# A nanobody against prefoldin subunit 1

The surface covered by this nanobody is mostly helical. It combines a stretch near the N-terminus of Micromonas prefoldin subunit 1 with helices near the C-terminus and the tail beyond them.

Target sequence: MAASEESDAMKQFKELQSKYIETTQRNKRLKDIVLKSKQDIHRAALTGTELSNLPEDIPCYEPVGRSFIREPVATIMSKLQDTVKKAGEEIEKAEGQSVHLQKVLNETETNIRELLAANPGLQEELMKNGYVQ

Starting nanobody: EVQLVESGGGLVQPGGSLRLSCAASGFTVYDYWMSWVRQAPGKGLEWVSYIPEGTDSTNYADSVKGRFTISRDNSKNTLYLQMNSLRAEDTASYYCARLSNPVTMEYVWGQGTLVTVSS

A model of the two together, with the target as the first chain:
Amino acid sequence: MAASEESDAMKQFKELQSKYIETTQRNKRLKDIVLKSKQDIHRAALTGTELSNLPEDIPCYEPVGRSFIREPVATIMSKLQDTVKKAGEEIEKAEGQSVHLQKVLNETETNIRELLAANPGLQEELMKNGYVQ
Amino acid sequence: EVQLVESGGGLVQPGGSLRLSCAASGFTVYDYWMSWVRQAPGKGLEWVSYIPEGTDSTNYADSVKGRFTISRDNSKNTLYLQMNSLRAEDTASYYCARLSNPVTMEYVWGQGTLVTVSS
């Protein structure tokens, strides 16, 4: 038997608050993915610019662990193009998900405001339990 | 800069009346959930009244229903609390509060105005 009894409105408030926090954290992770993917594109663009100044037949070497392997300039350029394409696709996917999560955040906040308006006792309960900041 | 400035508190006899004012700046009172909250000496915060954003719906604590009236004047950007039939237990510091974040229950608070109800 629990020592405290919460109103149904308080239980609903905690569920909505938890959903808002979880959705915010997920949206932050998506924004971090976008930032990293943009950095990948930027690095690839810098490398591609340097390679475009070299003759096509000049030997180039890629690090592989603690070693290097020889690669044609054209192969390295193709890998850079693939990196840019994949990072761009990741950005589009993450931004689309982030737009959806922002809608969920707005709806959740609205639901909290409606819960407060419909339940005057909830405000008093929140104050007594130290939720008001 | 967001600010709330209360005025109108003072000493009043039981059965008397006072009108508290809360002048708001830096935001529009009509657009926010506005509240009056009081704190009696040595006690915790007690919710008194609120008016949700964009509405004329008013709500009151049972202890003040029928005696207190919350209102706002949008042309003056000011929130009011009309307090009638005052009792000794109404003695408190009265705060105007704007709900800033309903998820975290974060408010912007005024500095408060003291109401003393005594013979």

The structures and binding effects described here come from a prediction model, so they are plausible estimates rather than measurements. Numbering is sequential along each chain and follows no antibody scheme. Each design is built on, and compared with, the best so far, called the baseline.

## The CDR loops on the helices

The first design combines W33Y and V103I. In CDR1, Trp33 rests on target Leu116, Ala117 and Gln123. In CDR3, Val103 touches target Tyr20 and Ile112, and its backbone hydrogen-bonds to Gln17. The pair is predicted to strengthen binding and becomes the baseline. Tyr33 gives up target Ala117 but hydrogen-bonds to Gln123, while the longer Ile103 trades target Ile112 for Glu109. Either change could account for the gain.

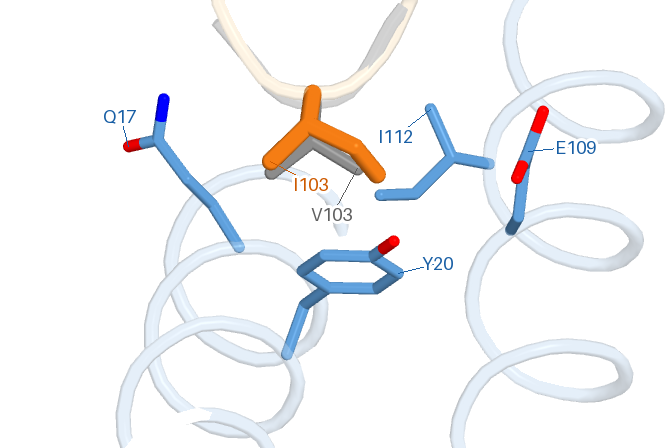
V103I, with the old side chain gray, the new one orange, and target Gln17, Tyr20, Glu109 and Ile112 blue. The close-ups each come from a single predicted structure, whose polar contacts are dashed; some don't hold up in repeat predictions, and the text doesn't count them.

I103N and M105W come next. Ile103 lies against target Tyr20 and Glu109, while Met105 sits among target Phe13, Leu116 and Leu126 and pairs its backbone with that of Gln133. The design scores far below the baseline. No reliable complex emerges; lost hydrophobic contact at 103 or crowding at 105 may be responsible.

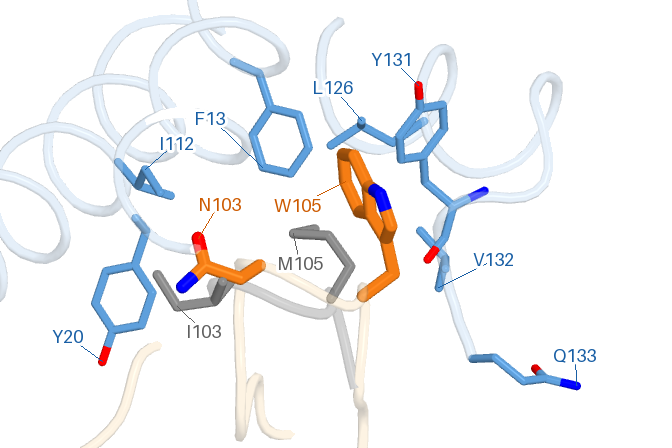
M105W and I103N overlaid on the baseline pose, near target Phe13, Tyr20, Ile112 and Leu126.

Y50G removes a CDR2 ring that touches target Ala117 and Pro120 and hydrogen-bonds to the Ala117 backbone. Alongside it, E106R reverses a charge beside target Gln133. The calculation favors this design, and both substitutions are kept. Gly50 makes no lasting contact, but binder Asn59 takes over the bond to Ala117 and binder Trp47 reaches Pro120. Arg106 hydrogen-bonds to target Gln133. Neighbors settling into the vacated space could help, as could a positive charge near the target's C-terminus.

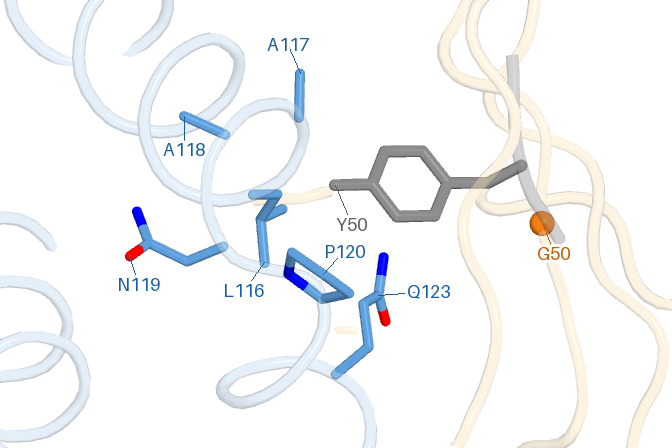
Y50G beside target Ala117, Pro120 and Gln123.

Y33F and M105F alter Tyr33, which contacts target Leu116 and Gln123, and Met105, which contacts target Phe13, Leu116, Leu126 and Val132. Predicted binding is much worse, with no dependable pose. A rigid ring may fit poorly where methionine can bend, although the missing hydroxyl at 33 could also matter.

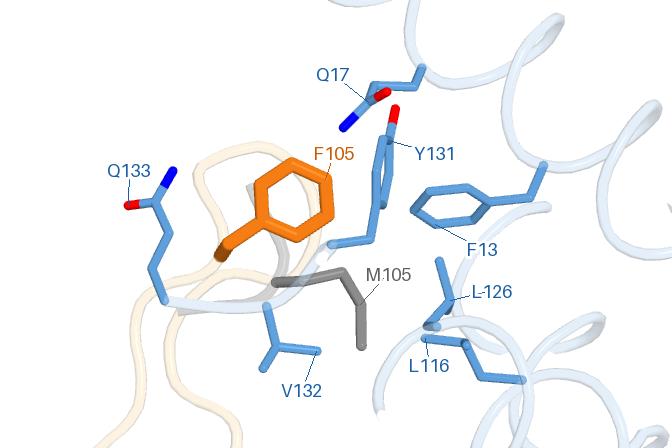
M105F overlaid on the baseline pose, among target Phe13, Leu116, Leu126 and Val132.

## CDR3 and the target's tail

I103L, on its own, moves a branch in the side chain facing target Tyr20 and Glu109. It is strongly disfavored by the calculation, which leaves the binder's placement uncertain. Valine and isoleucine both branch at the beta carbon, so this feature may help shape the loop.

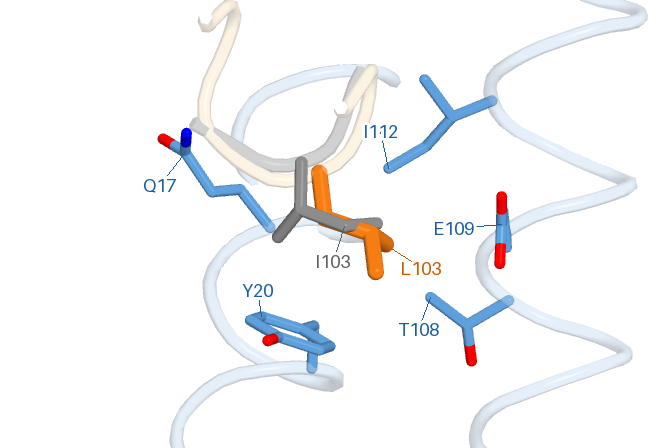
I103L with target Gln17, Tyr20, Glu109 and Ile112.

Consider T104D with Y107R. Thr104 only grazes target Gln17, Tyr131 and Gln133. Tyr107 hydrogen-bonds to target Gln123, lies on Met127 and Val132, and pairs backbones with Gln133. The design badly underperforms in silico and yields no trustworthy structure. New charges may be costly beside this partly hydrophobic surface.

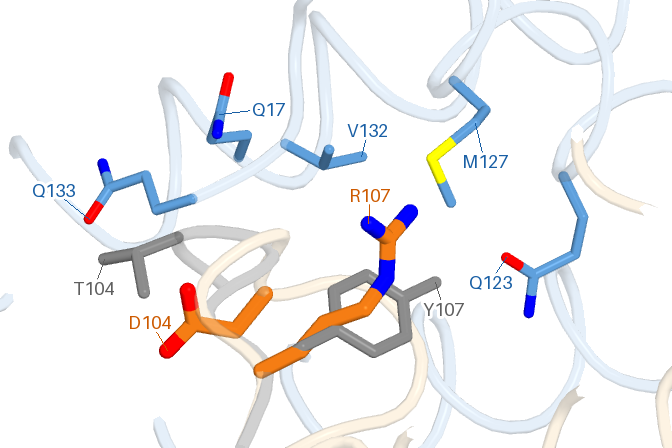
Y107R and T104D overlaid on the baseline pose, near target Gln17, Gln123, Met127 and Val132.

I103Y puts an aromatic ring where isoleucine meets target Tyr20 and Glu109. This is predicted to weaken binding greatly. The pose is unresolved, but the result fits a preference for compact, beta-branched residues.

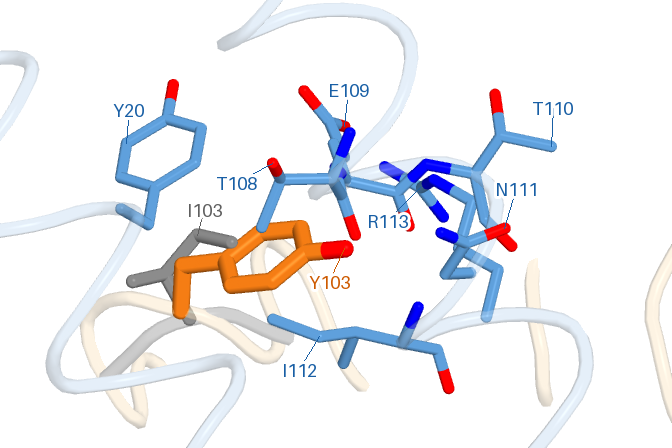
I103Y overlaid on the baseline pose, near target Tyr20, Glu109 and Ile112.

T104V and Y107F each remove a hydroxyl, from the lightly engaged Thr104 and from Tyr107, which bonds to target Gln123. Together they score far below the baseline, without a credible pose. Phenylalanine cannot make that side-chain bond, a plausible cause that this pair does not isolate.

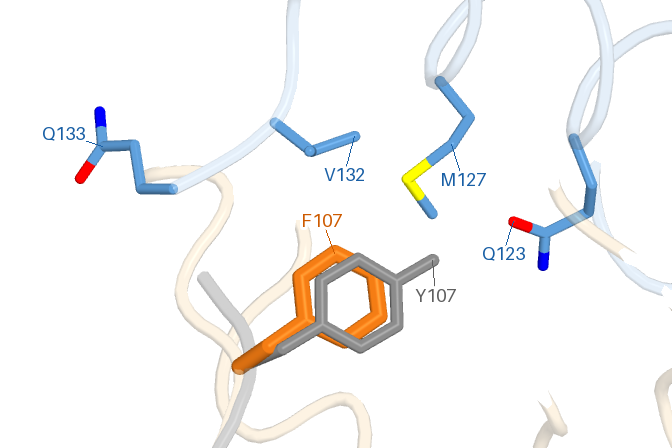
Y107F overlaid on the baseline pose, near target Gln123, Met127 and Val132.

T104I and Y107I place isoleucine at the same sites, one skimming the target's tail and the other covering target Met127 and Val132. The calculation heavily disfavors them and finds no clear binding mode. Losing both ring and hydroxyl at 107 may be the reason.

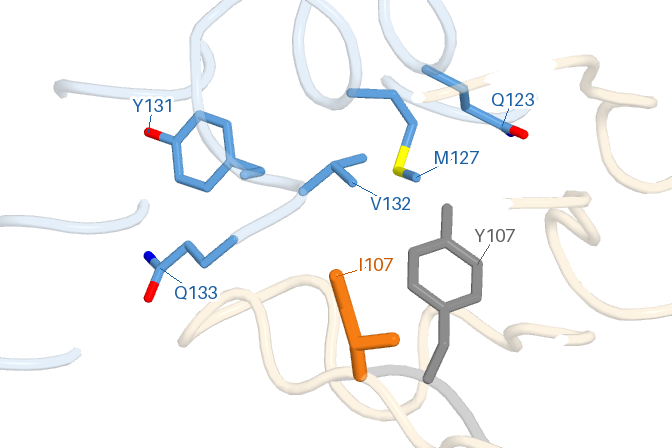
Y107I with target Gln123, Met127, Val132 and Gln133.

N59Q lengthens the residue bonded to the backbone of target Ala117, and R106P replaces one bonded to target Gln133. The design is predicted to bind far worse. Its contacts are uncertain: glutamine may overshoot its partner, or proline may distort the backbone that pairs with the tail.

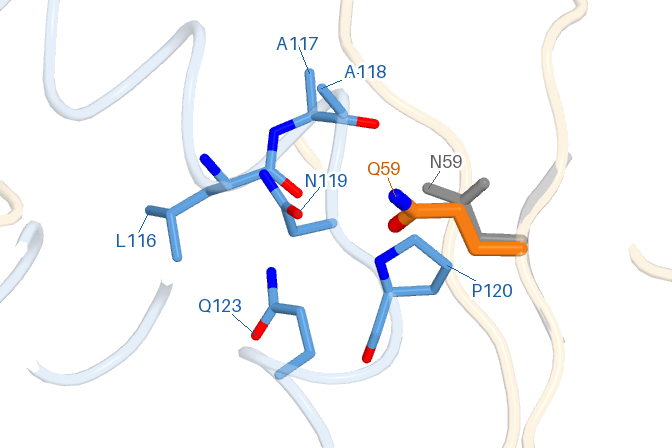
N59Q overlaid on the baseline pose, near target Ala117 and Pro120.

Y107K changes only the tyrosine that spans target Gln123, Met127 and Val132. Predicted binding weakens sharply, and no pose is convincing. A flexible, charged lysine is probably a poor replacement for a flat ring with a fixed hydroxyl.

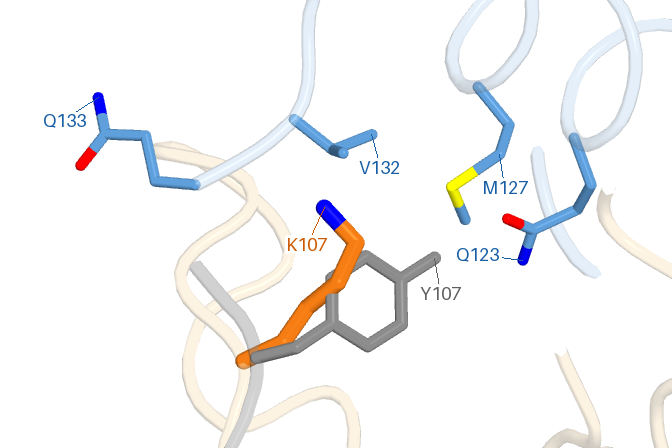
Y107K overlaid on the baseline pose, near target Gln123, Met127 and Val132.

## Around the helix bearing target Arg113

P52V and I103W change a proline touching target Ala117 and the isoleucine on target Tyr20 and Glu109. The design falls far short in silico and cannot be placed reliably. Bulk at 103 is a likely burden, and losing proline may also loosen CDR2.

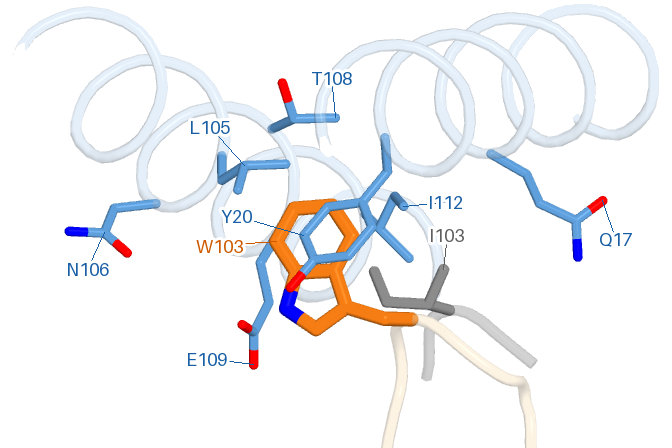
I103W overlaid on the baseline pose, near target Gln17, Tyr20 and Glu109.

The same I103W is then paired with N59R, replacing the asparagine against target Ala117 and Pro120. This scores far below the baseline. The binder shifts: Arg59 forms a salt bridge with target Glu114, Trp103 reaches target Val132 and Gln133, and binder Tyr33 leaves target Leu116 and Gln123. The new contacts apparently do not repay those lost.

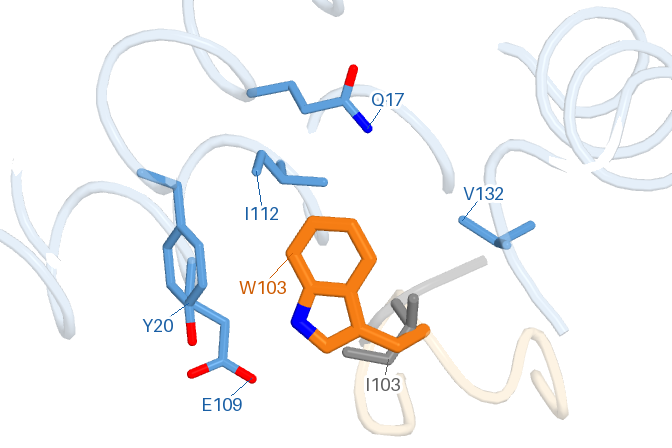
I103W with the old binder overlaid on the new pose, near target Tyr20, Ile112 and Val132.

Y33K replaces the ring on target Leu116 and Gln123, while E53Y replaces a glutamate salt-bridged to target Arg113. Much weaker binding is predicted, with no settled pose. Lysine may be unwelcome beside the target's leucine, though the two effects cannot be separated.

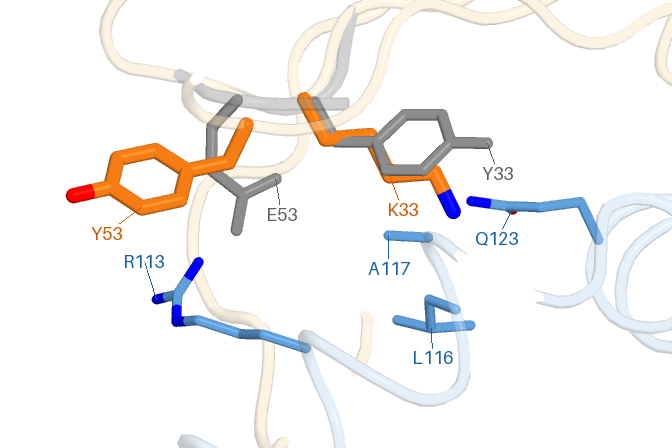
Y33K and E53Y overlaid on the baseline pose, near target Arg113, Leu116 and Gln123.

Y33H and I103L revisit the tyrosine on target Leu116 and Gln123 and the isoleucine on target Tyr20 and Glu109. The design underperforms in silico by a wide margin. His33 bonds to target Gln123 but leaves Leu116, and binder Asn59 and Tyr107 lose their bonds to target Ala117 and Gln123, respectively. Leu103 keeps isoleucine's contacts, so these do not explain leucine's poor showing.

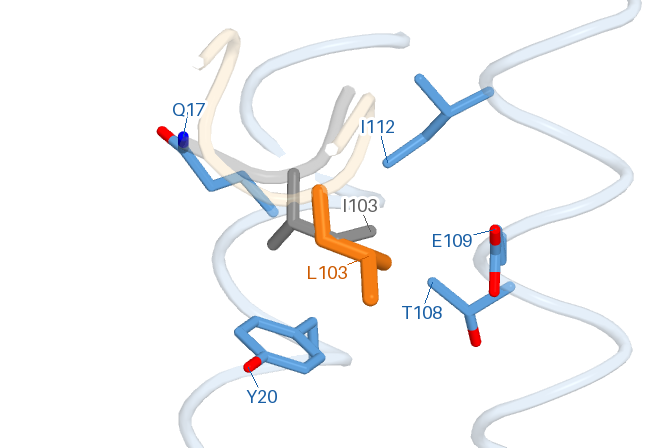
I103L against target Gln17, Tyr20 and Glu109.

E53W, alone, replaces the glutamate paired with target Arg113. It is predicted to strengthen binding and joins the baseline. Trp53 lies against target Arg113 and Leu116, while binder Tyr33 and Trp47 gain hydrogen bonds to target Gln123. An indole can cover both arginine and leucine, which may be worth more than a salt bridge competing with water.

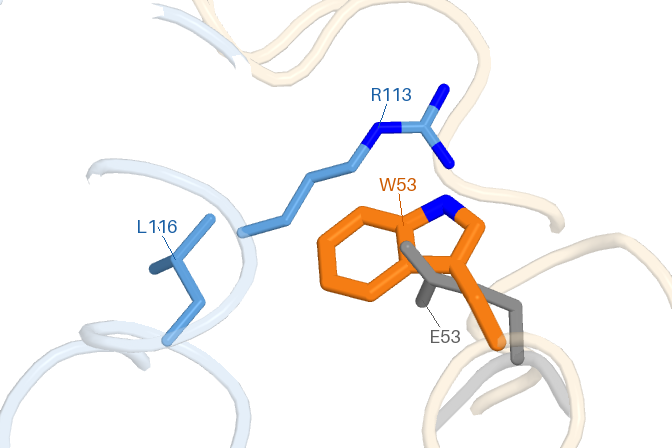
E53W beside target Arg113 and Leu116.

S100E and T104V change a serine with no persistent target contact and the threonine brushing target Gln17, Tyr131 and Gln133. The design scores about level with the baseline and is not adopted. Neither position changes its contacts. This tolerance of Val104 suggests that Y107F caused the loss when paired with it earlier, though the backgrounds differ.

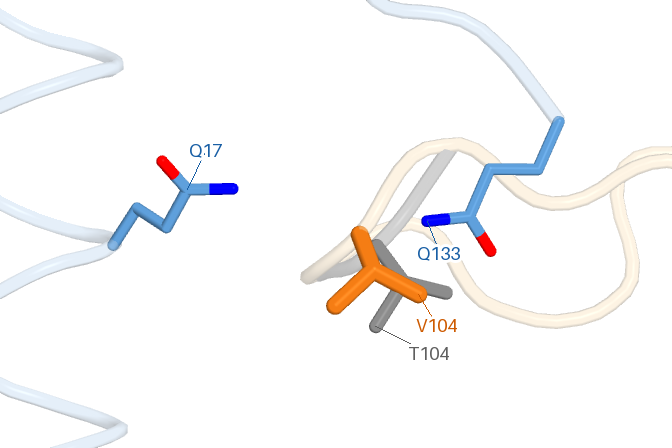
T104V near target Gln17 and Gln133.

## The whole interface

The best design carries W33Y, Y50G, E53W, V103I and E106R. It scores far above the starting nanobody, and its interface is predicted with confidence.

Final sequence: EVQLVESGGGLVQPGGSLRLSCAASGFTVYDYYMSWVRQAPGKGLEWVSGIPWGTDSTNYADSVKGRFTISRDNSKNTLYLQMNSLRAEDTASYYCARLSNPITMRYVWGQGTLVTVSS

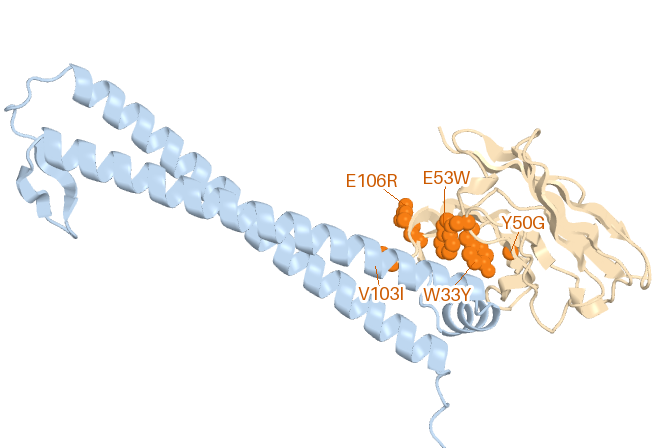
The final complex, with the target pale blue, the binder pale orange and the substituted side chains as orange spheres.

The predictions favor a CDR3 whose backbone bonds to target Gln17 and Gln133. Its preferred side chains are a compact, beta-branched residue at 103 against target Tyr20, a flexible methionine at 105 among target Phe13, Leu116 and Leu126, and tyrosine at 107 across target Met127 and Val132.

Elsewhere, they favor binder Tyr33 and Trp47 joining Tyr107 in hydrogen bonds to target Gln123, tryptophan at 53 over target Arg113, and asparagine at 59 at the backbone of target Ala117. Glycine at 50 and arginine at 106 are supported only as a pair.

The clearest things to avoid in the binder are leucine or aromatic rings at 103 and replacements for Tyr107. Aromatic residues at 105 also look unfavorable in the calculations, although they appear only alongside other substitutions.